Nanobody design against a stress-response A/B barrel protein

The target was a stress-response A/B barrel domain-containing protein from Amycolatopsis jiangsuensis, and the binder was a nanobody of 118 residues.

Target sequence: MFRHVFLLTVQPSASPAEIERLITELRALPERISEIRRYEVVPDAGFQDGNAALMLIADFDSFGDYETYRDHPEHLGLIAECVKPISAGFSRLQFHLDDERPQLP

Starting nanobody: QVQLQESGGGLVQAGGSLRLSCAASAAIFSKYFMGWYRQAPGKERAAAAAASPGGSTYAADSVKGRFTISRDNAKNTVYLQMNSLKPEDTAVYYCAAFDLYGPDEDYWGQGTQVTVSS

Computed backbone of the complex, before any changes:
């Protein structure tokens, strides 16, 4: 099991509606991309300045399945239409899971 | 130094076709997703089409079936074939190269005007 963690920082000009649209569209991707085993999108709680706007946790059977997701037409369209207009930066962390390990709480 | 060079814009009658080209440096072309964005008068820049390094493509709903993006790896060039053009397609078209994960590596061309007369 391969886990991909992604944090997105948004531009100050990003509207709440744009962020909500992005979250909605991300959450719909597992219905269209069969390689996704687990897919959680979590907005920031808003308690501190400087936080990322959202976190994504996605699980795949392998790095190769992650690459298929990354290059998938549905993911590409979402990036082009929903992420690029509002992105100010991101962080990414990726690692392998032991199948017997607990998932994130 | 110019990283992306657009060409192929112009004036065309409704129902006509144009092919836009965007030449990129080899370093940009091999690494990045390539896309076409357009900005119509009085509107915000919007995605029209995109292509991954692996060959996957995307087209916006407003242009699906009419616009096709393609990559020519031998020429480090991305194309936008625009068919069945409508007056609503009148815009400045921008080539973009972007890394999905980093805004610091986004590259934009200067834009090429496409005008569709009725």
């Amino acid at each position: 099991m391969f886990r991909h963690v992604f944090l997105l920082t948004v531009q100050p000009s990003a509207s709440p509606a744009e962020i909500e649209r992005l979250i909605t569209e991300l959450r719909a991707l597992p219905e269209r991309i069969s390689e996704i085993r687990r897919y959680e999108v979590v907005p920031d709680a808003g308690f501190q300045d400087g936080n990322a706007a959202l976190m994504l946790i996605a699980d795949f059977d392998s790095f190769g399945d992650y690459e298929t997701y990354r290059d998938h037409p549905e993911h590409l369209g979402l990036i082009a239409e929903c992420v690029k207009p509002i992105s100010a930066g991101f962080s990414r962390l990726q690692f392998h899971l032991d199948d017997e390990r607990p998932q994130l709480p | 130094q110019v990283q992306l060079q657009e060409s192929g814009g112009g004036l065309v009658q409704a129902g006509g076709s144009l092919r836009l080209s965007c030449a990129a440096s080899a370093a940009i072309f091999s690494k990045y997703f390539m896309g076409w964005y357009r900005q119509a008068p009085g509107k915000e820049r919007a995605a029209a089409a995109a292509a991954s390094p692996g060959g996957s493509t995307y087209a916006a709903d407003s242009v699906k079936g009419r616009f096709t993006i393609s990559r020519d790896n031998a020429k480090n060039t991305v194309y936008l074939q625009m068919n069945s053009l409508k007056p609503e397609d009148t815009a400045v078209y921008y080539c973009a190269a972007f890394d999905l994960y980093g805004p610091d590596e986004d590259y934009w061309g200067q834009g090429t005007q496409v005008t569709v007369s009725s």

The site comprised a helical surface running from target R70 to E81, the loop bearing K84, and the strand that follows. At the outset, the nanobody's CDR2 and nearby framework lay against the helical surface, while CDR3 reached toward K84 and the strand. Residues are numbered sequentially along each chain, not by an antibody convention.

All structures and binding outcomes were computed, and none was measured in the laboratory. Each variant was made from, and compared with, the best design up to that point, called the parent sequence.

1. With T57R+F98L, binding was predicted to weaken. Binder position 57 in CDR2 only grazed target P73 and L76, as either threonine or arginine. In CDR3, leucine lay against target K84, as phenylalanine had. The contacts thus offered no clear explanation, and the starting design remained the parent sequence.

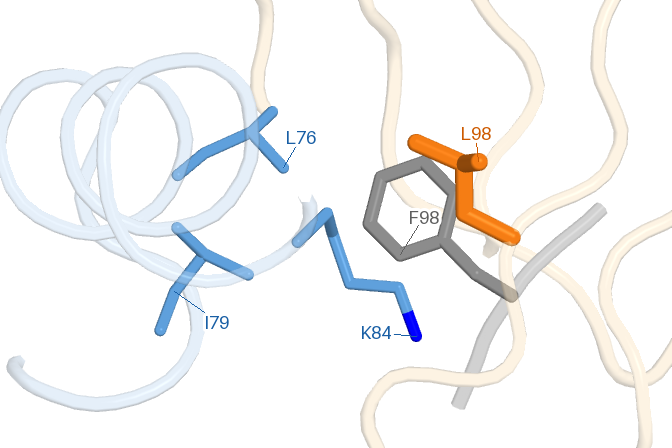
F98L is shown near target L76, I79 and K84, with the old side chain gray, the new one orange and target residues blue. These views use one predicted model apiece and draw its polar contacts as dashes; some don't hold up in repeat predictions, and the text doesn't count them.

2. Against the parent sequence, the S56Y variant lost on predicted affinity. The small CDR2 serine had made a hydrogen bond to the backbone of target D71. Tyrosine rested on D71 and P73 without that bond, and binder A50 lost contact with target L76. The ring was probably too large to preserve the close fit, and serine stayed.

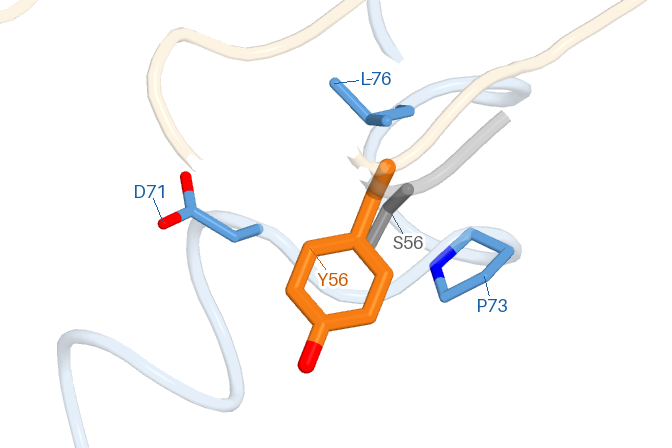
S56Y is shown with target D71, P73 and L76.

3. Once Y58W+F98W was introduced, binding was expected to increase. In CDR2, W58 gave up the tyrosine's hydrogen bond to target E81, but still covered L76, G77 and E81 and now reached A80. In CDR3, W98 extended beyond target K84 to I79 and A80, while binder L100 left I79. Broad indole rings plausibly suit a helix face where glycine and alanine leave room, although neither change could be credited separately. Both were carried forward.

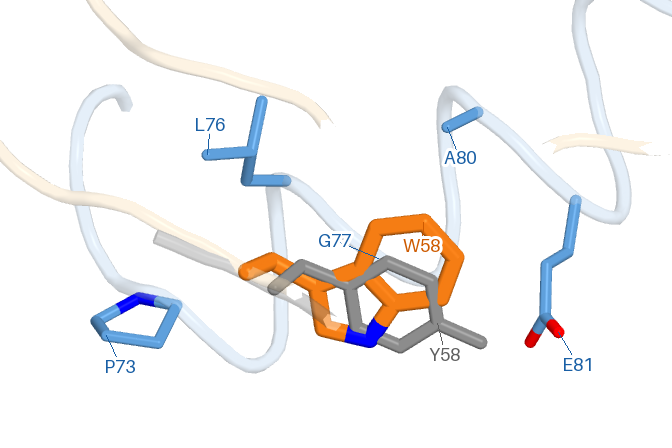
Y58W is shown with target P73, L76, G77, A80 and E81.

4. When the binder acquired D104S, the modelled complex was about as stable as before. The CDR3 aspartate had merely brushed target A88, and serine did the same at G89 and F90. With so little contact in this pose, the side chain apparently mattered little. The parent sequence was retained.

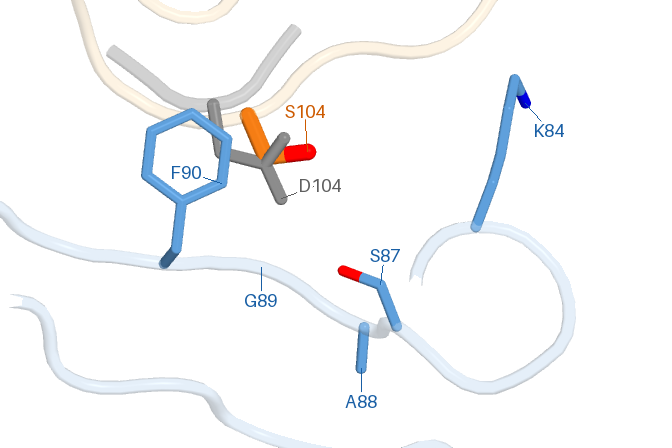
D104S is shown with target K84, S87, A88, G89 and F90.

5. With G54F+Y101N, predicted binding improved. Glycine in CDR2 had scarcely reached target D71, whereas F54 lay against both R70 and D71. In CDR3, N101 kept a backbone hydrogen bond to target R92 but lost the tyrosine's packing and hydrogen bond with R70. Binder E44 also came near the like-charged target E18. The new ring may have outweighed these costs, but its effect was not isolated. This variant became the parent sequence.

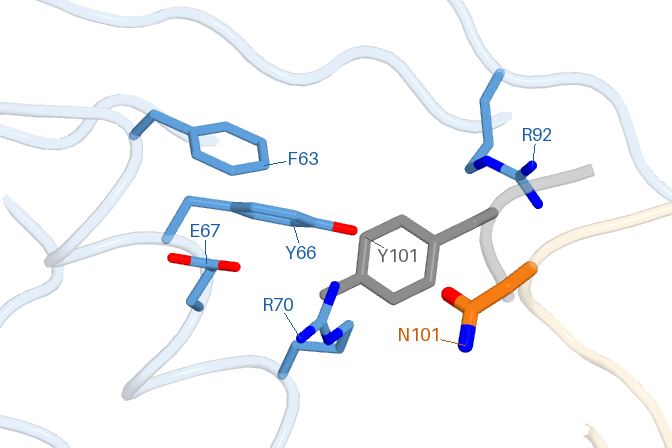
Y101N is shown with target F63, Y66, E67, R70 and R92.

6. The N101Y+D104M variant roughly tied with the parent sequence on predicted affinity. The restored tyrosine packed against target R70 and R92, and binder D106 settled against K84. In the current parent, D104 had formed a salt bridge with target K84 and hydrogen bonds to S87 and the G89 backbone, whereas methionine found no lasting contact. Gains and losses may have cancelled, and neither change was kept.

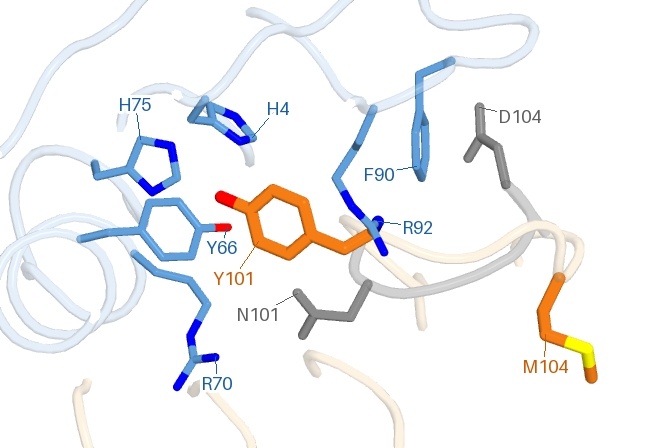
N101Y+D104M is shown with target H4, Y66, R70, H75, F90 and R92, the old binder laid onto the new pose.

7. When S56H+G102S was made, the binder was predicted to bind far worse. H56 touched target P73 but lacked the hydrogen bond to the D71 backbone, and binder F54 lost R70. In CDR3, S102 lost the glycine's faint contact with target F90 and R92. The result echoed S56Y, although replacing a flexible glycine could also have strained the loop. The pair was discarded.

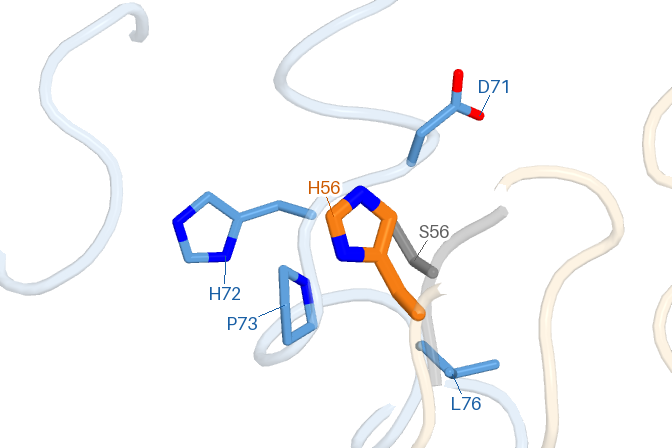
S56H is shown with target D71, H72, P73 and L76.

8. Once L100Y was introduced, binding was expected to stay about level. The CDR3 leucine, which in this parent lay on target I79, gave way to a tyrosine that packed on R70 and hydrogen-bonded to Y66. The backbone bond to target R92 persisted. One set of contacts seemed to substitute for another, and leucine was retained.

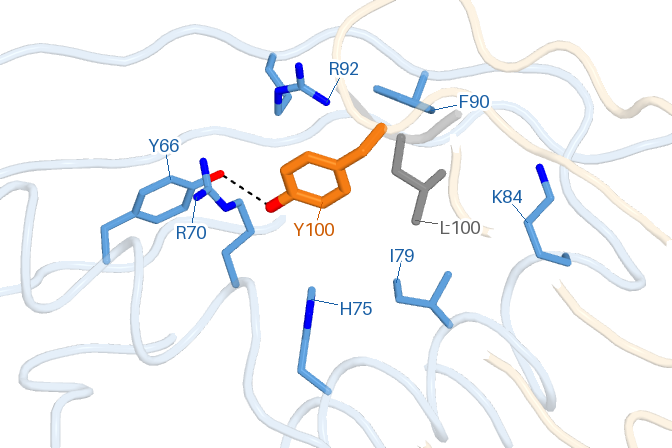
L100Y is shown with target Y66, R70, H75, I79, K84, F90 and R92.

9. When the binder acquired F54E+W98Q, the modelled complex was much less stable. E54 replaced packing on target R70 and D71 with a negative charge beside D71. Q98 left target I79 and A80 and hardly reached K84. Although binder N101 gained contact with R70, framework Y37 lost its hydrogen bond to the target A80 backbone and A47 lost E81. Charge repulsion and lost nonpolar packing were both plausible causes, and the parent sequence stood.

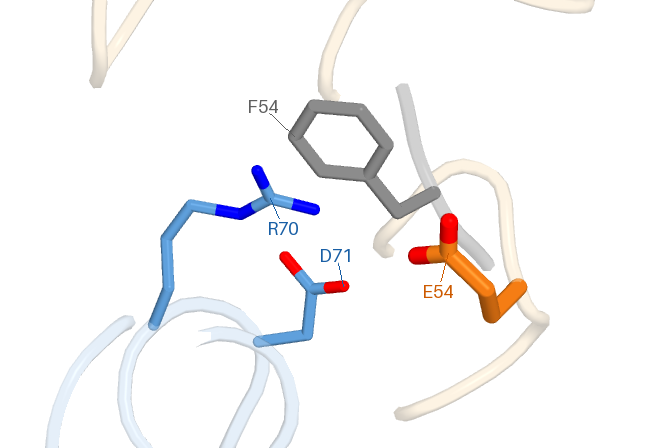
F54E is shown with target R70 and D71.

10. With W98L, binding was predicted to weaken. Leucine still met target K84, which binder L100 now also touched, but it fell short of I79 and A80. This single change isolated position 98 and suggested that the reach of tryptophan across the helix mattered more than hydrophobicity alone. W98 was kept.

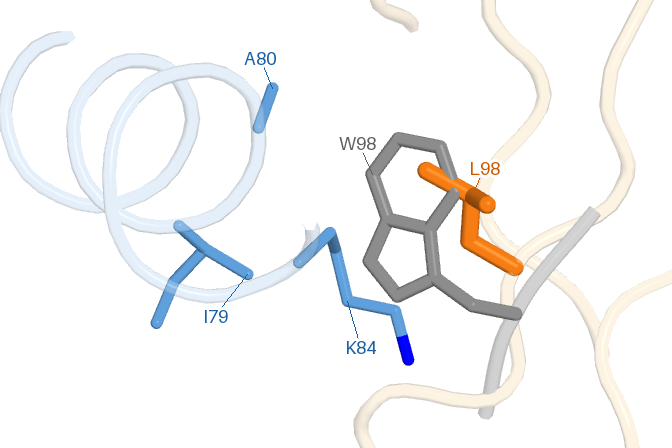
W98L is shown with target I79, A80 and K84.

11. Against the parent sequence, the D106E variant about tied on predicted affinity. Both acidic CDR3 side chains formed a salt bridge with target K84. The flexible lysine could presumably accommodate the extra methylene group, and aspartate stayed.

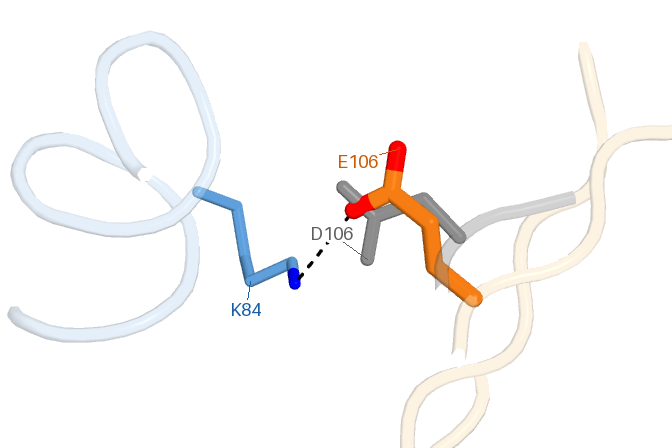
D106E is shown with target K84.

12. When F54R+T57L was made, the binder was predicted to bind about equally well. R54 formed salt bridges with target E67 and D71 and still packed on D71, but its positive charge lay near R70. Attraction may have been offset by repulsion and the loss of the ring. L57, like threonine, only skimmed target P73 and L76. Neither change was adopted.

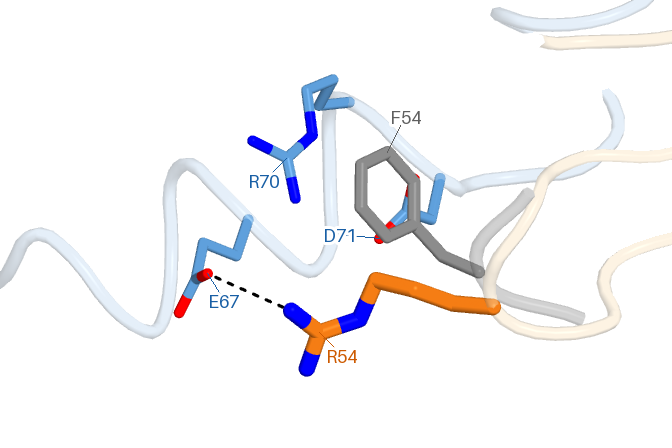
F54R is shown with target E67, R70 and D71.

13. Once F54Y+D106G was introduced, expected binding stayed roughly level. Tyrosine covered target R70 and D71 as phenylalanine had. Glycine removed the salt bridge to target K84, but binder Y37 and W108 moved against that lysine, and binder E105 met target A88. The salt bridge thus appeared dispensable when other packing took its place. The parent sequence was unchanged.

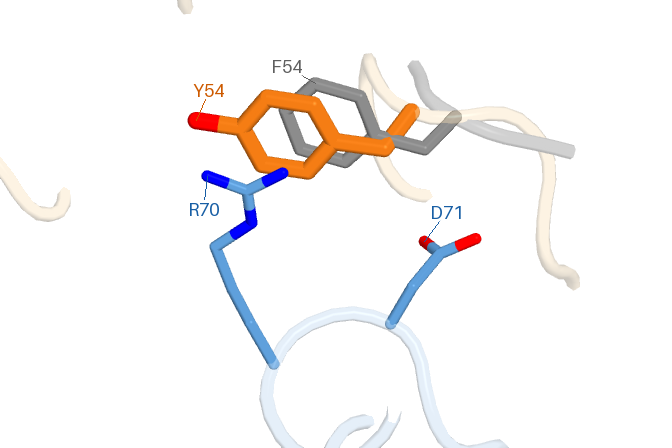
F54Y is shown with target R70 and D71.

14. When the binder acquired S56F+D104S, the complex was predicted to be far less stable. F56 touched target D71 but could not hydrogen-bond to its backbone. S104 still lay on target G89 and F90 but lost the aspartate's bonds to K84, S87 and G89, while binder Y37 gained contact with K84. Earlier results cast suspicion on the ring at 56, but D104 was more engaged here than in variant 4 and its loss may also have counted. Both changes were dropped.

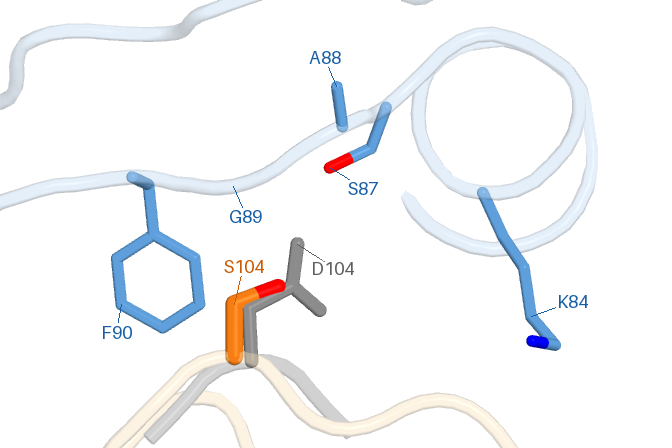
D104S is shown with target K84, S87, A88, G89 and F90.

15. With L100V+D106Y, predicted binding weakened. The shorter valine kept the backbone hydrogen bond to target R92 but no longer reached I79. Y106 packed against target K84 in place of the salt bridge. Because that bridge had been lost without penalty in variant 13, the shortened side chain at 100 was a reasonable suspect, though it was not tested alone. The parent sequence was retained.

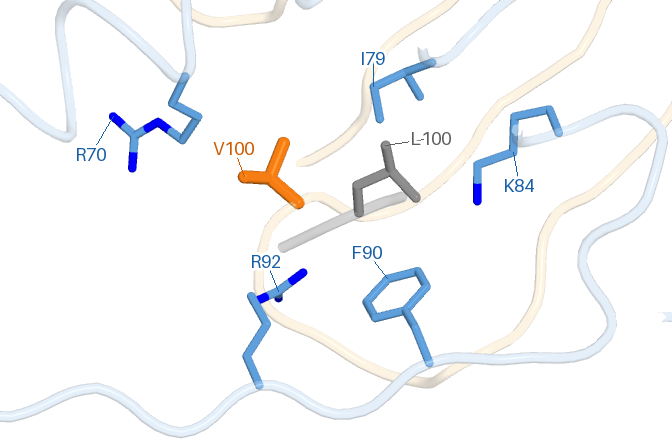
L100V is shown with target R70, I79, K84, F90 and R92.

16. Against the parent sequence, the A50P variant lost heavily on predicted affinity. Proline at the base of CDR2 kept contact with target L76 and added A80, but binder W58 lost A80. This exchange seemed too small to explain the outcome. Proline restricts the backbone and lacks an amide hydrogen, so it may have distorted the strand supporting CDR2. Alanine stayed.

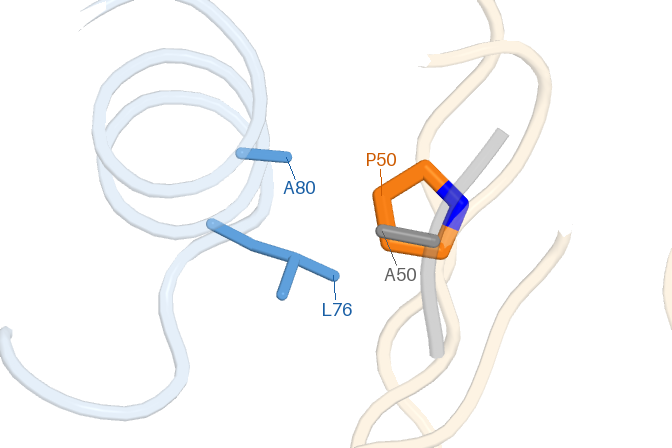
A50P is shown with target L76 and A80.

17. When N101R was made, the binder was predicted to bind better. The arginine only grazed target S87, A88 and G89, and the backbone bonds from binder positions 100 and 101 to target R92 disappeared. Elsewhere, binder F33 gained contact with target I79, Y37 with K84, and S52 with L76, while binder E44 moved away from target E18. The benefit therefore seemed to come indirectly, from a reseating of the binder. This variant became the parent sequence.

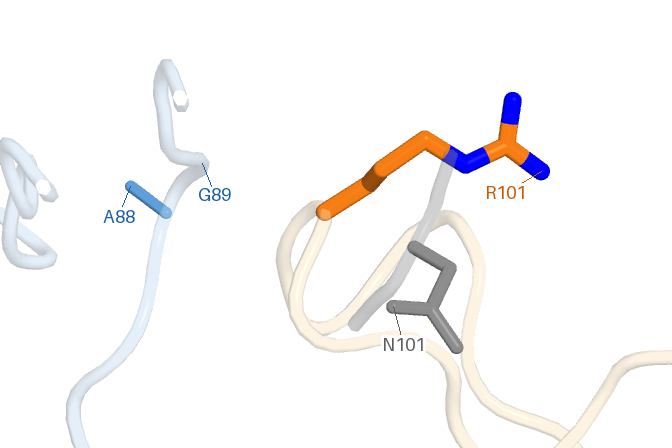
N101R is shown with target A88 and G89, the old binder laid onto the new pose.

18. Once S56T was introduced, binding was expected to stay about level. Threonine preserved the hydrogen bond to the target D71 backbone and added packing on P73 and L76. A small hydroxyl-bearing side chain apparently met the needs of this position, with no clear gain from the methyl group. Serine was retained.

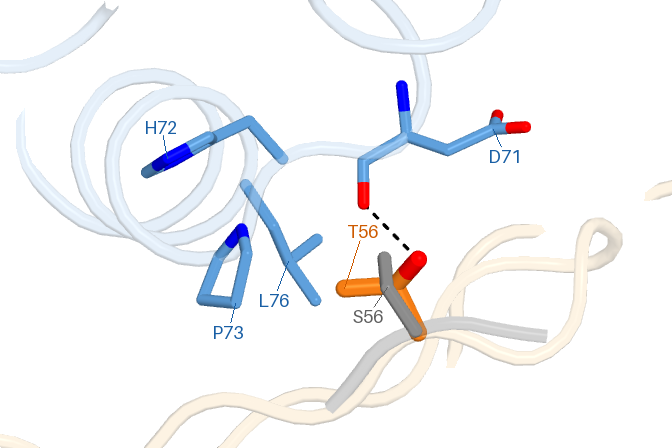
S56T is shown with target D71, H72, P73 and L76.

The best design overall was variant 17, which differed from the start by G54F+Y58W+F98W+Y101R. Its predicted binding was far better than that of the starting nanobody, and its interface was modelled with confidence.

Final sequence: QVQLQESGGGLVQAGGSLRLSCAASAAIFSKYFMGWYRQAPGKERAAAAAASPFGSTWAADSVKGRFTISRDNAKNTVYLQMNSLKPEDTAVYYCAAWDLRGPDEDYWGQGTQVTVSS

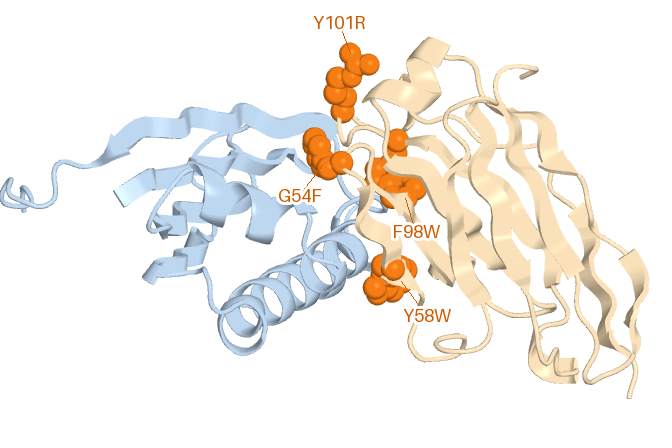
The whole final complex is shown with the target pale blue, the binder pale orange and side chains that differ from the start as orange spheres.

The predictions favored broad nonpolar coverage of the target helix from L76 to E81. Binder W58 and W98 supplied much of it, with the clearest evidence for tryptophan at 98, supported by F33, A47, A50 and S52 and by the hydrogen bond from Y37 to the A80 backbone. Position 100 suited a sizeable side chain, leucine or tyrosine. In the final model, L100 lay among target I79, V83, K84, S87 and F90 and made backbone hydrogen bonds to S87 and G89. Arginine was favored at 101, apparently for its effect on the pose.

Near target D71, the predictions favored serine or threonine at binder position 56 to bond with the backbone, while phenylalanine, tyrosine and arginine all appeared acceptable at 54. Target K84 was met by binder Y37, W98, W108 and an acid at 106, although that salt bridge seemed replaceable. The predictions argued against rings at 56, proline at 50 and smaller side chains at 98. Less certainly, because they were tried only alongside other changes, they also disfavored an acid at 54 and valine at 100.